# Side-chain edits in an antibody Fv against a Cytophagales acyl carrier protein

A lone arginine stands out among the aspartates and hydrophobic residues at this site on an acyl carrier protein from Cytophagales. The binder is an antibody Fv, with VH and VL each numbered sequentially.

Target sequence: MKKQVIDILKEFGIPESAITDQTHFSRDLGMDSLDSVDLIMQLEREFGIRIPDEDYHKLTTVQDVLTYLEAEQAATA

Starting design: VH: QVQLVQSGAEVKKPGSSVKVSCKASGGTFGDISAHWVRQAPGQGLEWIGRIMLMTGRTNYNQKFKGRATITADKSTSTAYMELSSLRSEDTAVYYCARLYVGGGISLFYWGQGTLVTVSS VL: QIQLTQSPSSLSASVGDRVTITCSASSSVDFVYWYQQKPGKAPKAWIYYTDRLASGVPSRFSGSGSGTDYTLTISSLQPEDFATYYCQQGAGADTTFGGGTKVEIK

Modelled complex:
């Protein structure tokens, strides 16, 4: 799970050295709203889930994404 | 330490174009994006736009209405900004500011600035 | 588009004074950057993430704030602190700058 998320971020051009659990997408990486939509779409494809628009605000850090994906994985088990 | 070196000062006529470069060297932080900011004499900082260095995605201040073009060459760590249809009010110092990230630090490093003078 | 209003636009102060500069956003932001700029020089990163000092910045500087209201404070002004200070919000497509606050010697 974490490796897959890191690989997705690397495809956005973010070096792995800039990625920690506490890395903020907007604050630290300068991602805008279009970057966020693209990231969310890649997460949906990779993990086979749907992330509704109202949940986008929950996904501000790498750890937030991991926590969200873990909850989604448990819900589909 | 990250060092940003910009191309030299330019004197241009109205209606022409200018292309300013910004080369980065050194540093151990992730180099994420390049921003261009200008400062007219005696005035504040005005954001022109930015490029995400790895993807090439650009965003611009609407004020420049397609006159600004920001590009990058990853192989030389150089960002460029071209401003067309120059007018006297475009006289300013043009700065590149590069976002560097790593180890819980997120900072903009600035080039020395490039004076562009537009006069007839 | 988020507008940043800095207050005051300029101020005069004596060495040793406590100086406070404000940066007000037209809508809520998560944090601000602060820059110091001396005449004829490029801006320098001074404070990031609202309250973290860039490397080499003296401890007499501090930043605070949340939502729409942010401040830069100099606890005891020194001769080398006379400069213009800018706030910035955003690091991506929505980047904006405050109008600057010039700090002058009295």
């Amino acid at each position: 799970m974490k490796k897959q998320v890191i690989d997705i971020l690397k495809e956005f051009g973010i070096p792995e050295s800039a990625i920690t659990d506490q890395t903020h997408f907007s604050r630290d990486l300068g991602m805008d709203s279009l970057d966020s939509v693209d990231l969310i779409m890649q997460l949906e494809r990779e993990f086979g889930i749907r992330i509704p628009d109202e949940d986008y605000h929950k996904l501000t850090t790498v750890q937030d994404v991991l926590t969200y994906l873990e909850a989604e994985q448990a819900a589909t088990a | 330490q990250v060092q940003l070196v910009q191309s030299g000062a330019e004197v241009k006529k109205p209606g022409s174009s200018v292309k300013v470069s910004c080369k980065a060297s050194g540093g151990t932080f992730g180099d994420i994006s390049a921003h261009w900011v200008r400062q007219a004499p005696g005035q504040g900082l005005e954001w022109i736009g930015r490029i995400m260095l790895m993807t090439g995605r650009t965003n611009y201040n609407q004020k420049f209405k397609g006159r600004a073009t920001i590009t990058a060459d990853k192989s030389t760590s150089t960002a460029y900004m071209e401003l067309s249809s120059l007018r006297s009010e475009d006289t300013a110092v043009y700065y590149c500011a590069r976002l560097y990230v790593g180890g819980g630090i997120s900072l903009f490093y600035w080039g020395q600035g490039t004076l562009v003078t537009v006069s007839s | 588009q988020i507008q940043l209003t800095q207050s005051p636009s300029s101020l005069s102060a004596s060495v040793g004074d406590r100086v406070t500069i404000t940066c007000s956003a037209s809508s809520s932001v998560d944090f601000v950057y602060w820059y110091q700029q001396k005449p004829g020089k490029a801006p320098k990163a001074w404070i990031y993430y609202t309250d973290r000092l860039a490397s080499g910045v003296p401890s007499r500087f501090s930043g605070s704030g949340s939502g729409t209201d942010y401040t830069l404070t100099i606890s005891s002004l020194q001769p080398e602190d006379f400069a213009t200070y800018y706030c910035q919000q955003g690091a991506g497509a929505d980047t904006t700058f405050g109008g600057g606050t010039k700090v002058e010697i009295k």

Nothing here is measured in a lab: every structure is computed, and every outcome is judged from a modelled interface. Each variant is built on and compared with the current lead, initially the starting design.

## VH M to Y at position 52

VH M52, in CDR-H2, only grazes target L29. Tyrosine leaves predicted binding essentially unchanged, so methionine stays. The ring rests against target F12 and hydrogen-bonds to D35, while VL A93 gains a backbone hydrogen bond with target D32. VL R52 also comes close to target R27, and that repulsion may offset the added contacts.

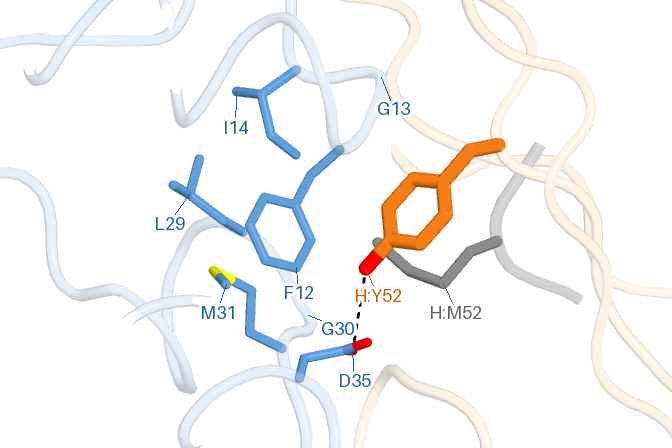
VH M to Y at position 52, with the old side chain gray, the new one orange, and target residues including F12, L29 and D35 blue. The close-ups each come from a single predicted structure, whose polar contacts are dashed; the discussion ignores those that don't recur across predictions.

## VL Y to H at position 49

In CDR-L2, VL Y49 lies against target R27 and hydrogen-bonds to D28. The edit is predicted to strengthen binding, and this variant becomes the current lead. Histidine keeps only faint contact with target D28, but VH M54 gains packing against target I14. The smaller ring may let the Fv settle differently, since the local contacts alone do not explain the gain.

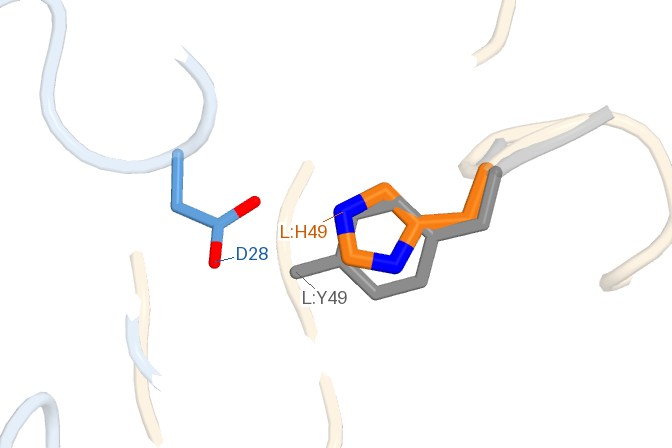
VL Y to H at position 49 beside target D28, with the old binder laid onto the new pose.

## VH G to N at position 30

VH G30, in CDR-H1, makes a backbone hydrogen bond with target S17. Asparagine is computed to be neutral and is not carried forward. It trades that bond for contact with target P15, while VL H49 gains a hydrogen bond to target D28. These changes plausibly cancel.

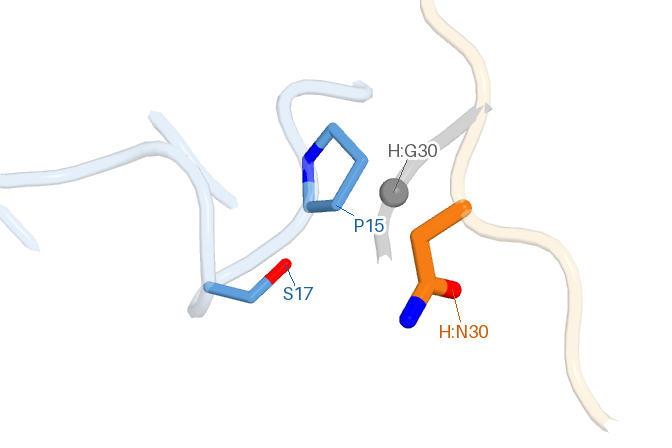
VH G to N at position 30, with target P15 and S17.

## VH G to W at position 30

The same glycine, bonded through the backbone to target S17, now gives way to the largest side chain. The result is a large predicted loss. Tryptophan also meets target P15, and VL H49 again bonds to target D28, but VH I32 loses its packing with target P15 and VH M54 with target I14. The bulky ring probably displaces these neighbors.

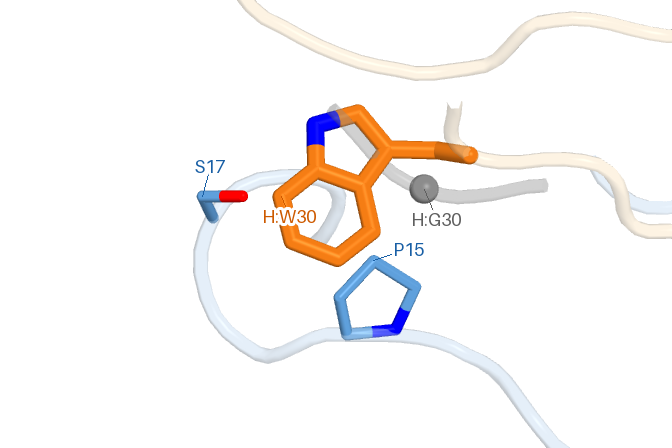
VH G to W at position 30, near target P15 and S17.

## VH T to E at position 55

VH T55, in CDR-H2, sits against target F12 and D35 and hydrogen-bonds to the latter. Glutamate is computed to be strongly unfavorable. No reliable bound arrangement emerges, so new contacts cannot be read. A likely cause is the replacement of a small hydrogen-bond donor with a negative charge beside an aspartate.

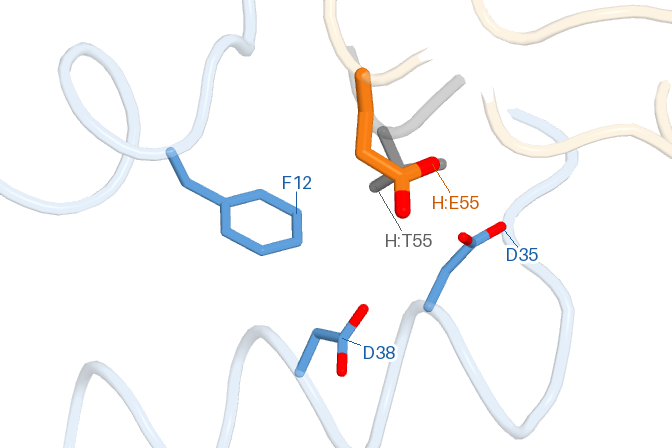
VH T to E at position 55, laid onto the earlier design's pose, with target F12, D35 and D38.

## VH R to L at position 50

From CDR-H2, VH R50 forms salt bridges with target D32 and D35 and hydrogen-bonds to the backbone of target G30. Leucine is predicted to weaken binding sharply, and the Fv can no longer be placed with confidence. A short hydrocarbon side chain can supply none of these polar interactions, which probably contributes to the loss.

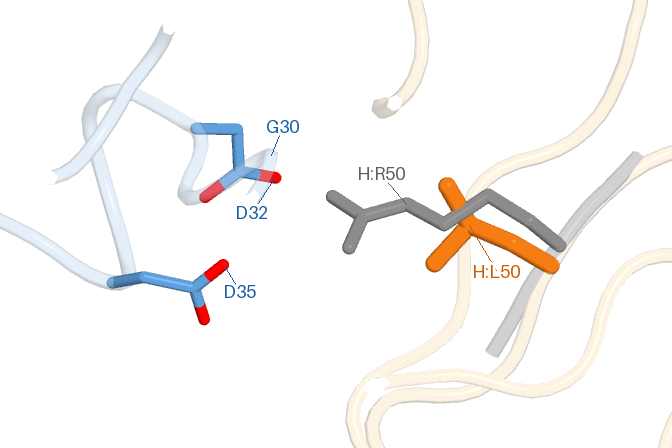
VH R to L at position 50, superposed on the earlier design's pose, with target G30, D32 and D35.

## VH M to G at position 52

In the current lead, VH M52 nestles against the target loop at G30 and M31. Removing its side chain brings a large predicted loss and leaves the docking uncertain. Given that tyrosine is tolerated in the starting design, the position seems to need substantial hydrophobic surface. Glycine offers none and may also loosen CDR-H2.

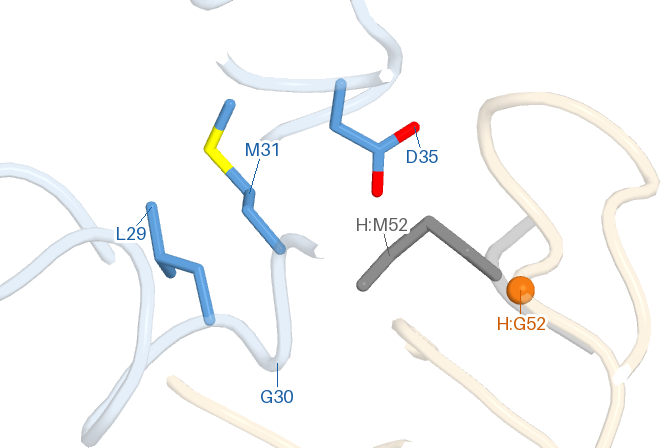
VH G replacing M at position 52, with target L29, G30, M31 and D35.

## VH R to E at position 57

VH R57, also in CDR-H2, pairs with target D32, D35 and D38 and leans on L34. Reversing its charge is computed to be highly unfavorable, with no trustworthy model of the complex. Attraction to the aspartate cluster presumably turns into repulsion.

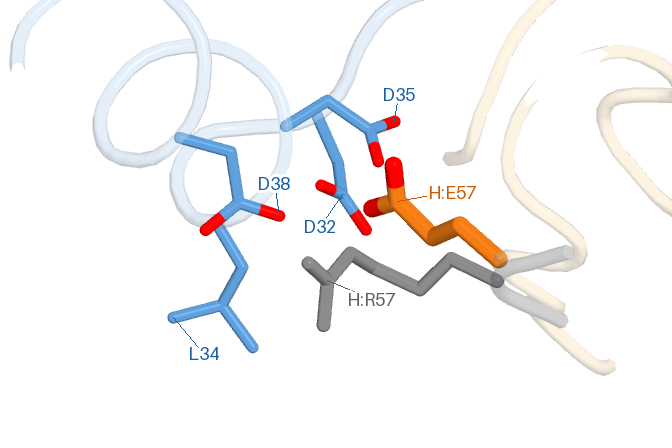
VH R to E at position 57, laid onto the earlier design's pose, with target D32, L34, D35 and D38.

## VH M to H at position 52

This variant puts an imidazole where VH M52 contacts target G30 and M31. Predicted binding weakens greatly, and the pose is too uncertain to interpret. A ring as such is unlikely to be the problem, given the tyrosine result. Histidine may be too polar, or too short, to pack as methionine or tyrosine does.

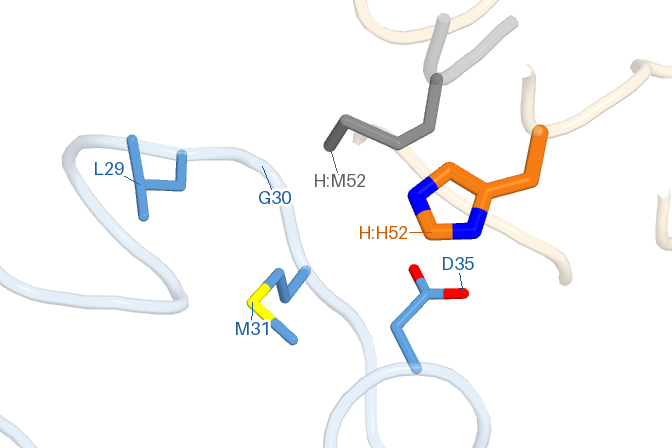
VH M to H at position 52, near target L29, G30, M31 and D35.

## VH R to Y at position 57

Here a neutral aromatic residue replaces the arginine that touches target L34 and forms salt bridges with D32, D35 and D38. A large predicted loss follows, again without a dependable pose. Together with the glutamate variant, this suggests that avoiding repulsion is not enough and that the position needs positive charge.

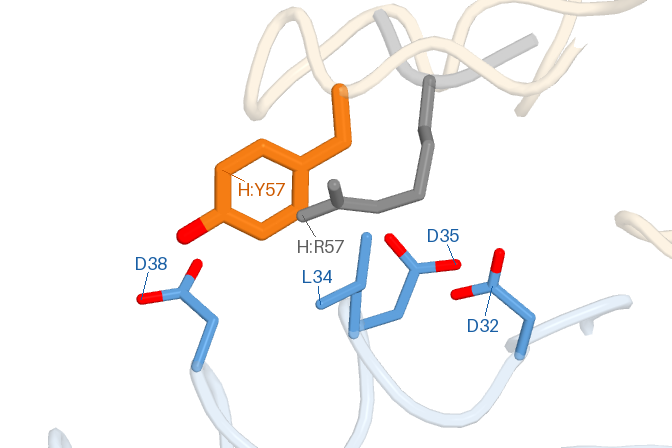
VH R to Y at position 57, with target D32, L34, D35 and D38.

## VL A to P at position 91

VL A91, in CDR-L3, lightly brushes target R27 and G30. Proline is computed to be favorable and joins VL H49 in the current lead. It makes fuller contact with target G30. Its ring probably fills space beside that glycine and may also steady the binder loop.

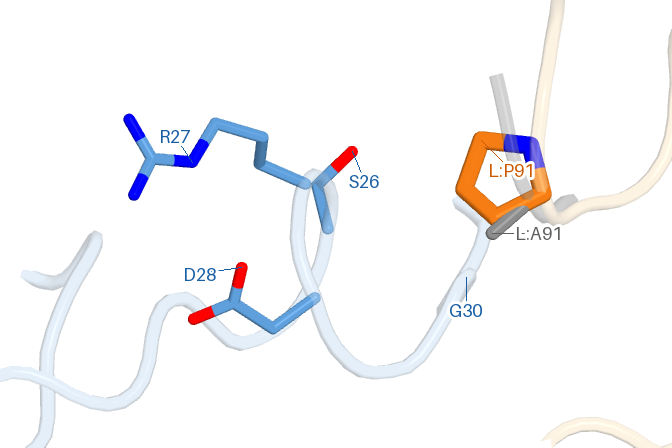
VL A to P at position 91, with target S26, R27, D28 and G30.

## VH N to Q at position 59

VH N59, in CDR-H2, is only marginally in contact with target D32 in the current lead. Lengthening the amide side chain is predicted to weaken binding, so asparagine stays. Glutamine touches target D32 just as lightly, and the contacts do not explain the loss.

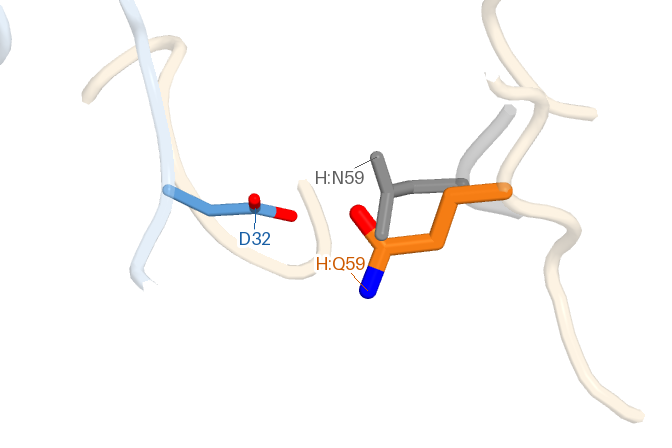
VH N to Q at position 59, beside target D32.

## VL A to S at position 93

In CDR-L3, VL A93 just reaches target D32. Serine gives a predicted gain and is carried forward with VL H49 and P91. It now sits against that aspartate. A small hydroxyl likely suits the charged surroundings better than a methyl group, although no hydrogen bond is modelled.

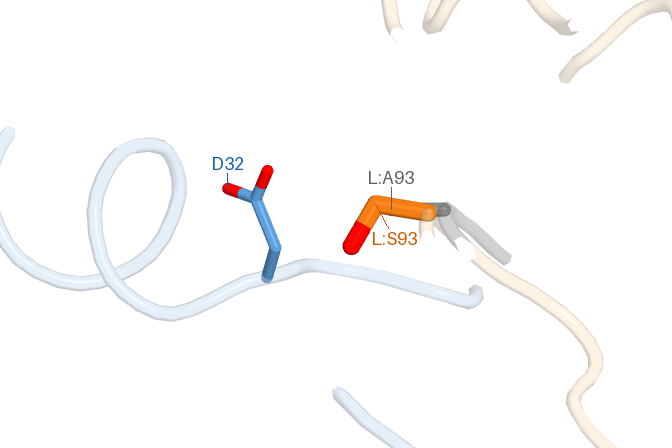
VL A to S at position 93, next to target D32.

## VH S to L at position 106

VH S106, in CDR-H3, tucks against target D28 and hydrogen-bonds to its backbone. With leucine the predicted loss is large, and no credible pose remains. The edit removes a hydroxyl and adds branched bulk, so it may both break the bond and crowd a close approach.

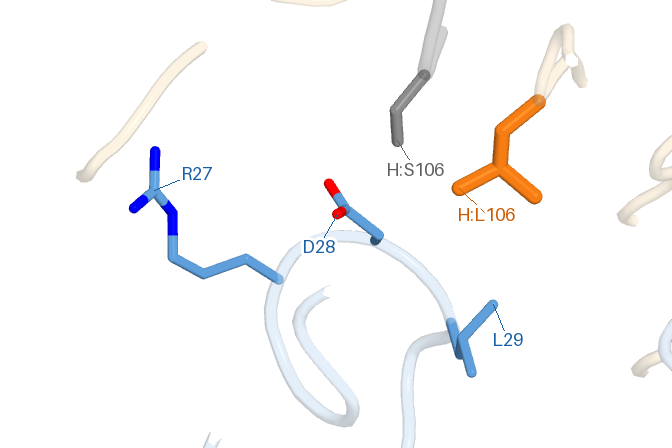
VH S to L at position 106, with target R27, D28 and L29.

## VH T to D at position 55

Aspartate is close in size to VH T55, which contacts target F12 and hydrogen-bonds to D35. The edit is computed to be strongly unfavorable. The new carboxylate lies near that of target D35. Both acidic replacements fare badly, which points to charge repulsion more than side-chain length.

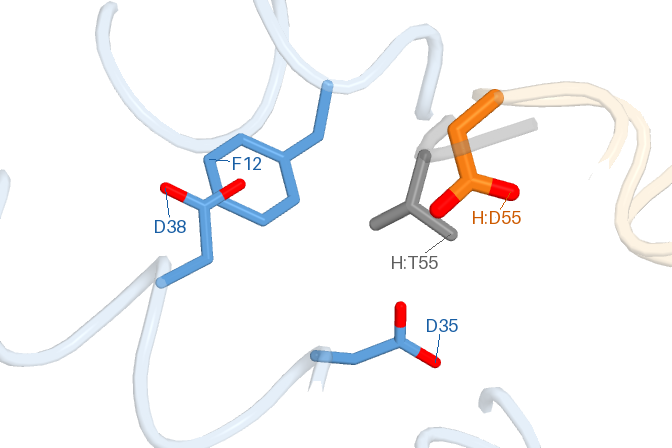
VH T to D at position 55, near target F12, D35 and D38.

## VH R to Y at position 50

Tyrosine replaces the arginine that links to target D32, D35 and the G30 backbone. This is predicted to weaken binding, and the current lead stands. The ring merely skims target G30, and VH S106 loses its bond to the backbone of target D28, while VH R57 picks up a salt bridge with target D32. As with leucine, losing arginine's polar contacts is the likely cost, perhaps partly covered here by VH R57.

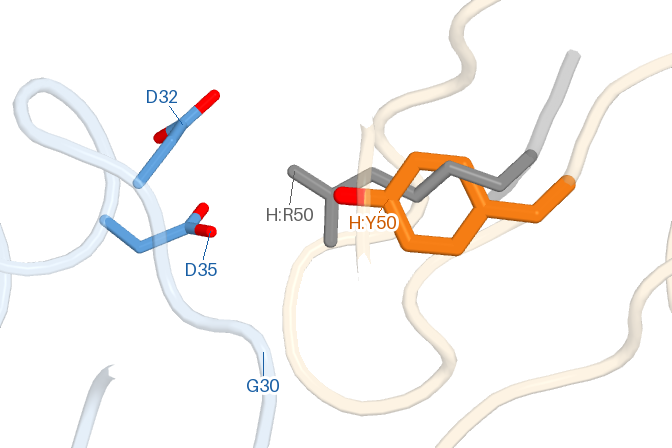
VH R to Y at position 50, with target G30, D32 and D35.

## The resulting design

The best design of the series carries three VL edits: Y to H at position 49, A to P at position 91 and A to S at position 93. Together they give a large predicted gain over the start, and the interface is modelled with moderate confidence.

Final design: VH: QVQLVQSGAEVKKPGSSVKVSCKASGGTFGDISAHWVRQAPGQGLEWIGRIMLMTGRTNYNQKFKGRATITADKSTSTAYMELSSLRSEDTAVYYCARLYVGGGISLFYWGQGTLVTVSS VL: QIQLTQSPSSLSASVGDRVTITCSASSSVDFVYWYQQKPGKAPKAWIYHTDRLASGVPSRFSGSGSGTDYTLTISSLQPEDFATYYCQQGPGSDTTFGGGTKVEIK

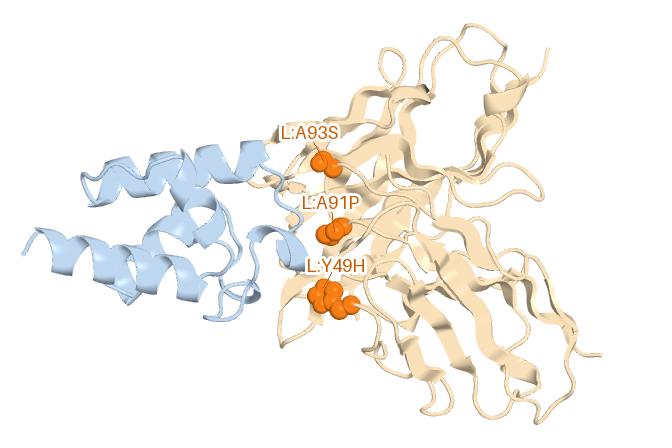
The whole final complex, with the target pale blue, the binder pale orange, and side chains that differ from the start as orange spheres.

## What this target wants from a binder

The predictions favor positive charge facing target D32, D35 and D38, supplied by arginines at VH 50 and 57. Nearby, they favor small, neutral polar residues: threonine at VH 55 against target F12 and D35, serine at VL 93 against target D32, and asparagine over glutamine at VH 59.

Against target G30 and M31, VH 52 appears to need a sizable, largely hydrophobic side chain, with methionine and tyrosine about equal. Compact residues are favored around target R27, D28 and G30: serine at VH 106, proline at VL 91, and histidine over tyrosine at VL 49.

Other modelled contacts are untested by edits. VH M54 covers target F12, G13, I14 and M31, while VH I32, L99 and V101 gather around target L29. VL D30 and F31 meet the site's lone arginine, R27, with a salt bridge and aromatic packing.

The predictions argue against acidic residues at VH 55 or 57, neutral replacements for either arginine, glycine or histidine at VH 52, and bulky side chains at VH 30 or 106.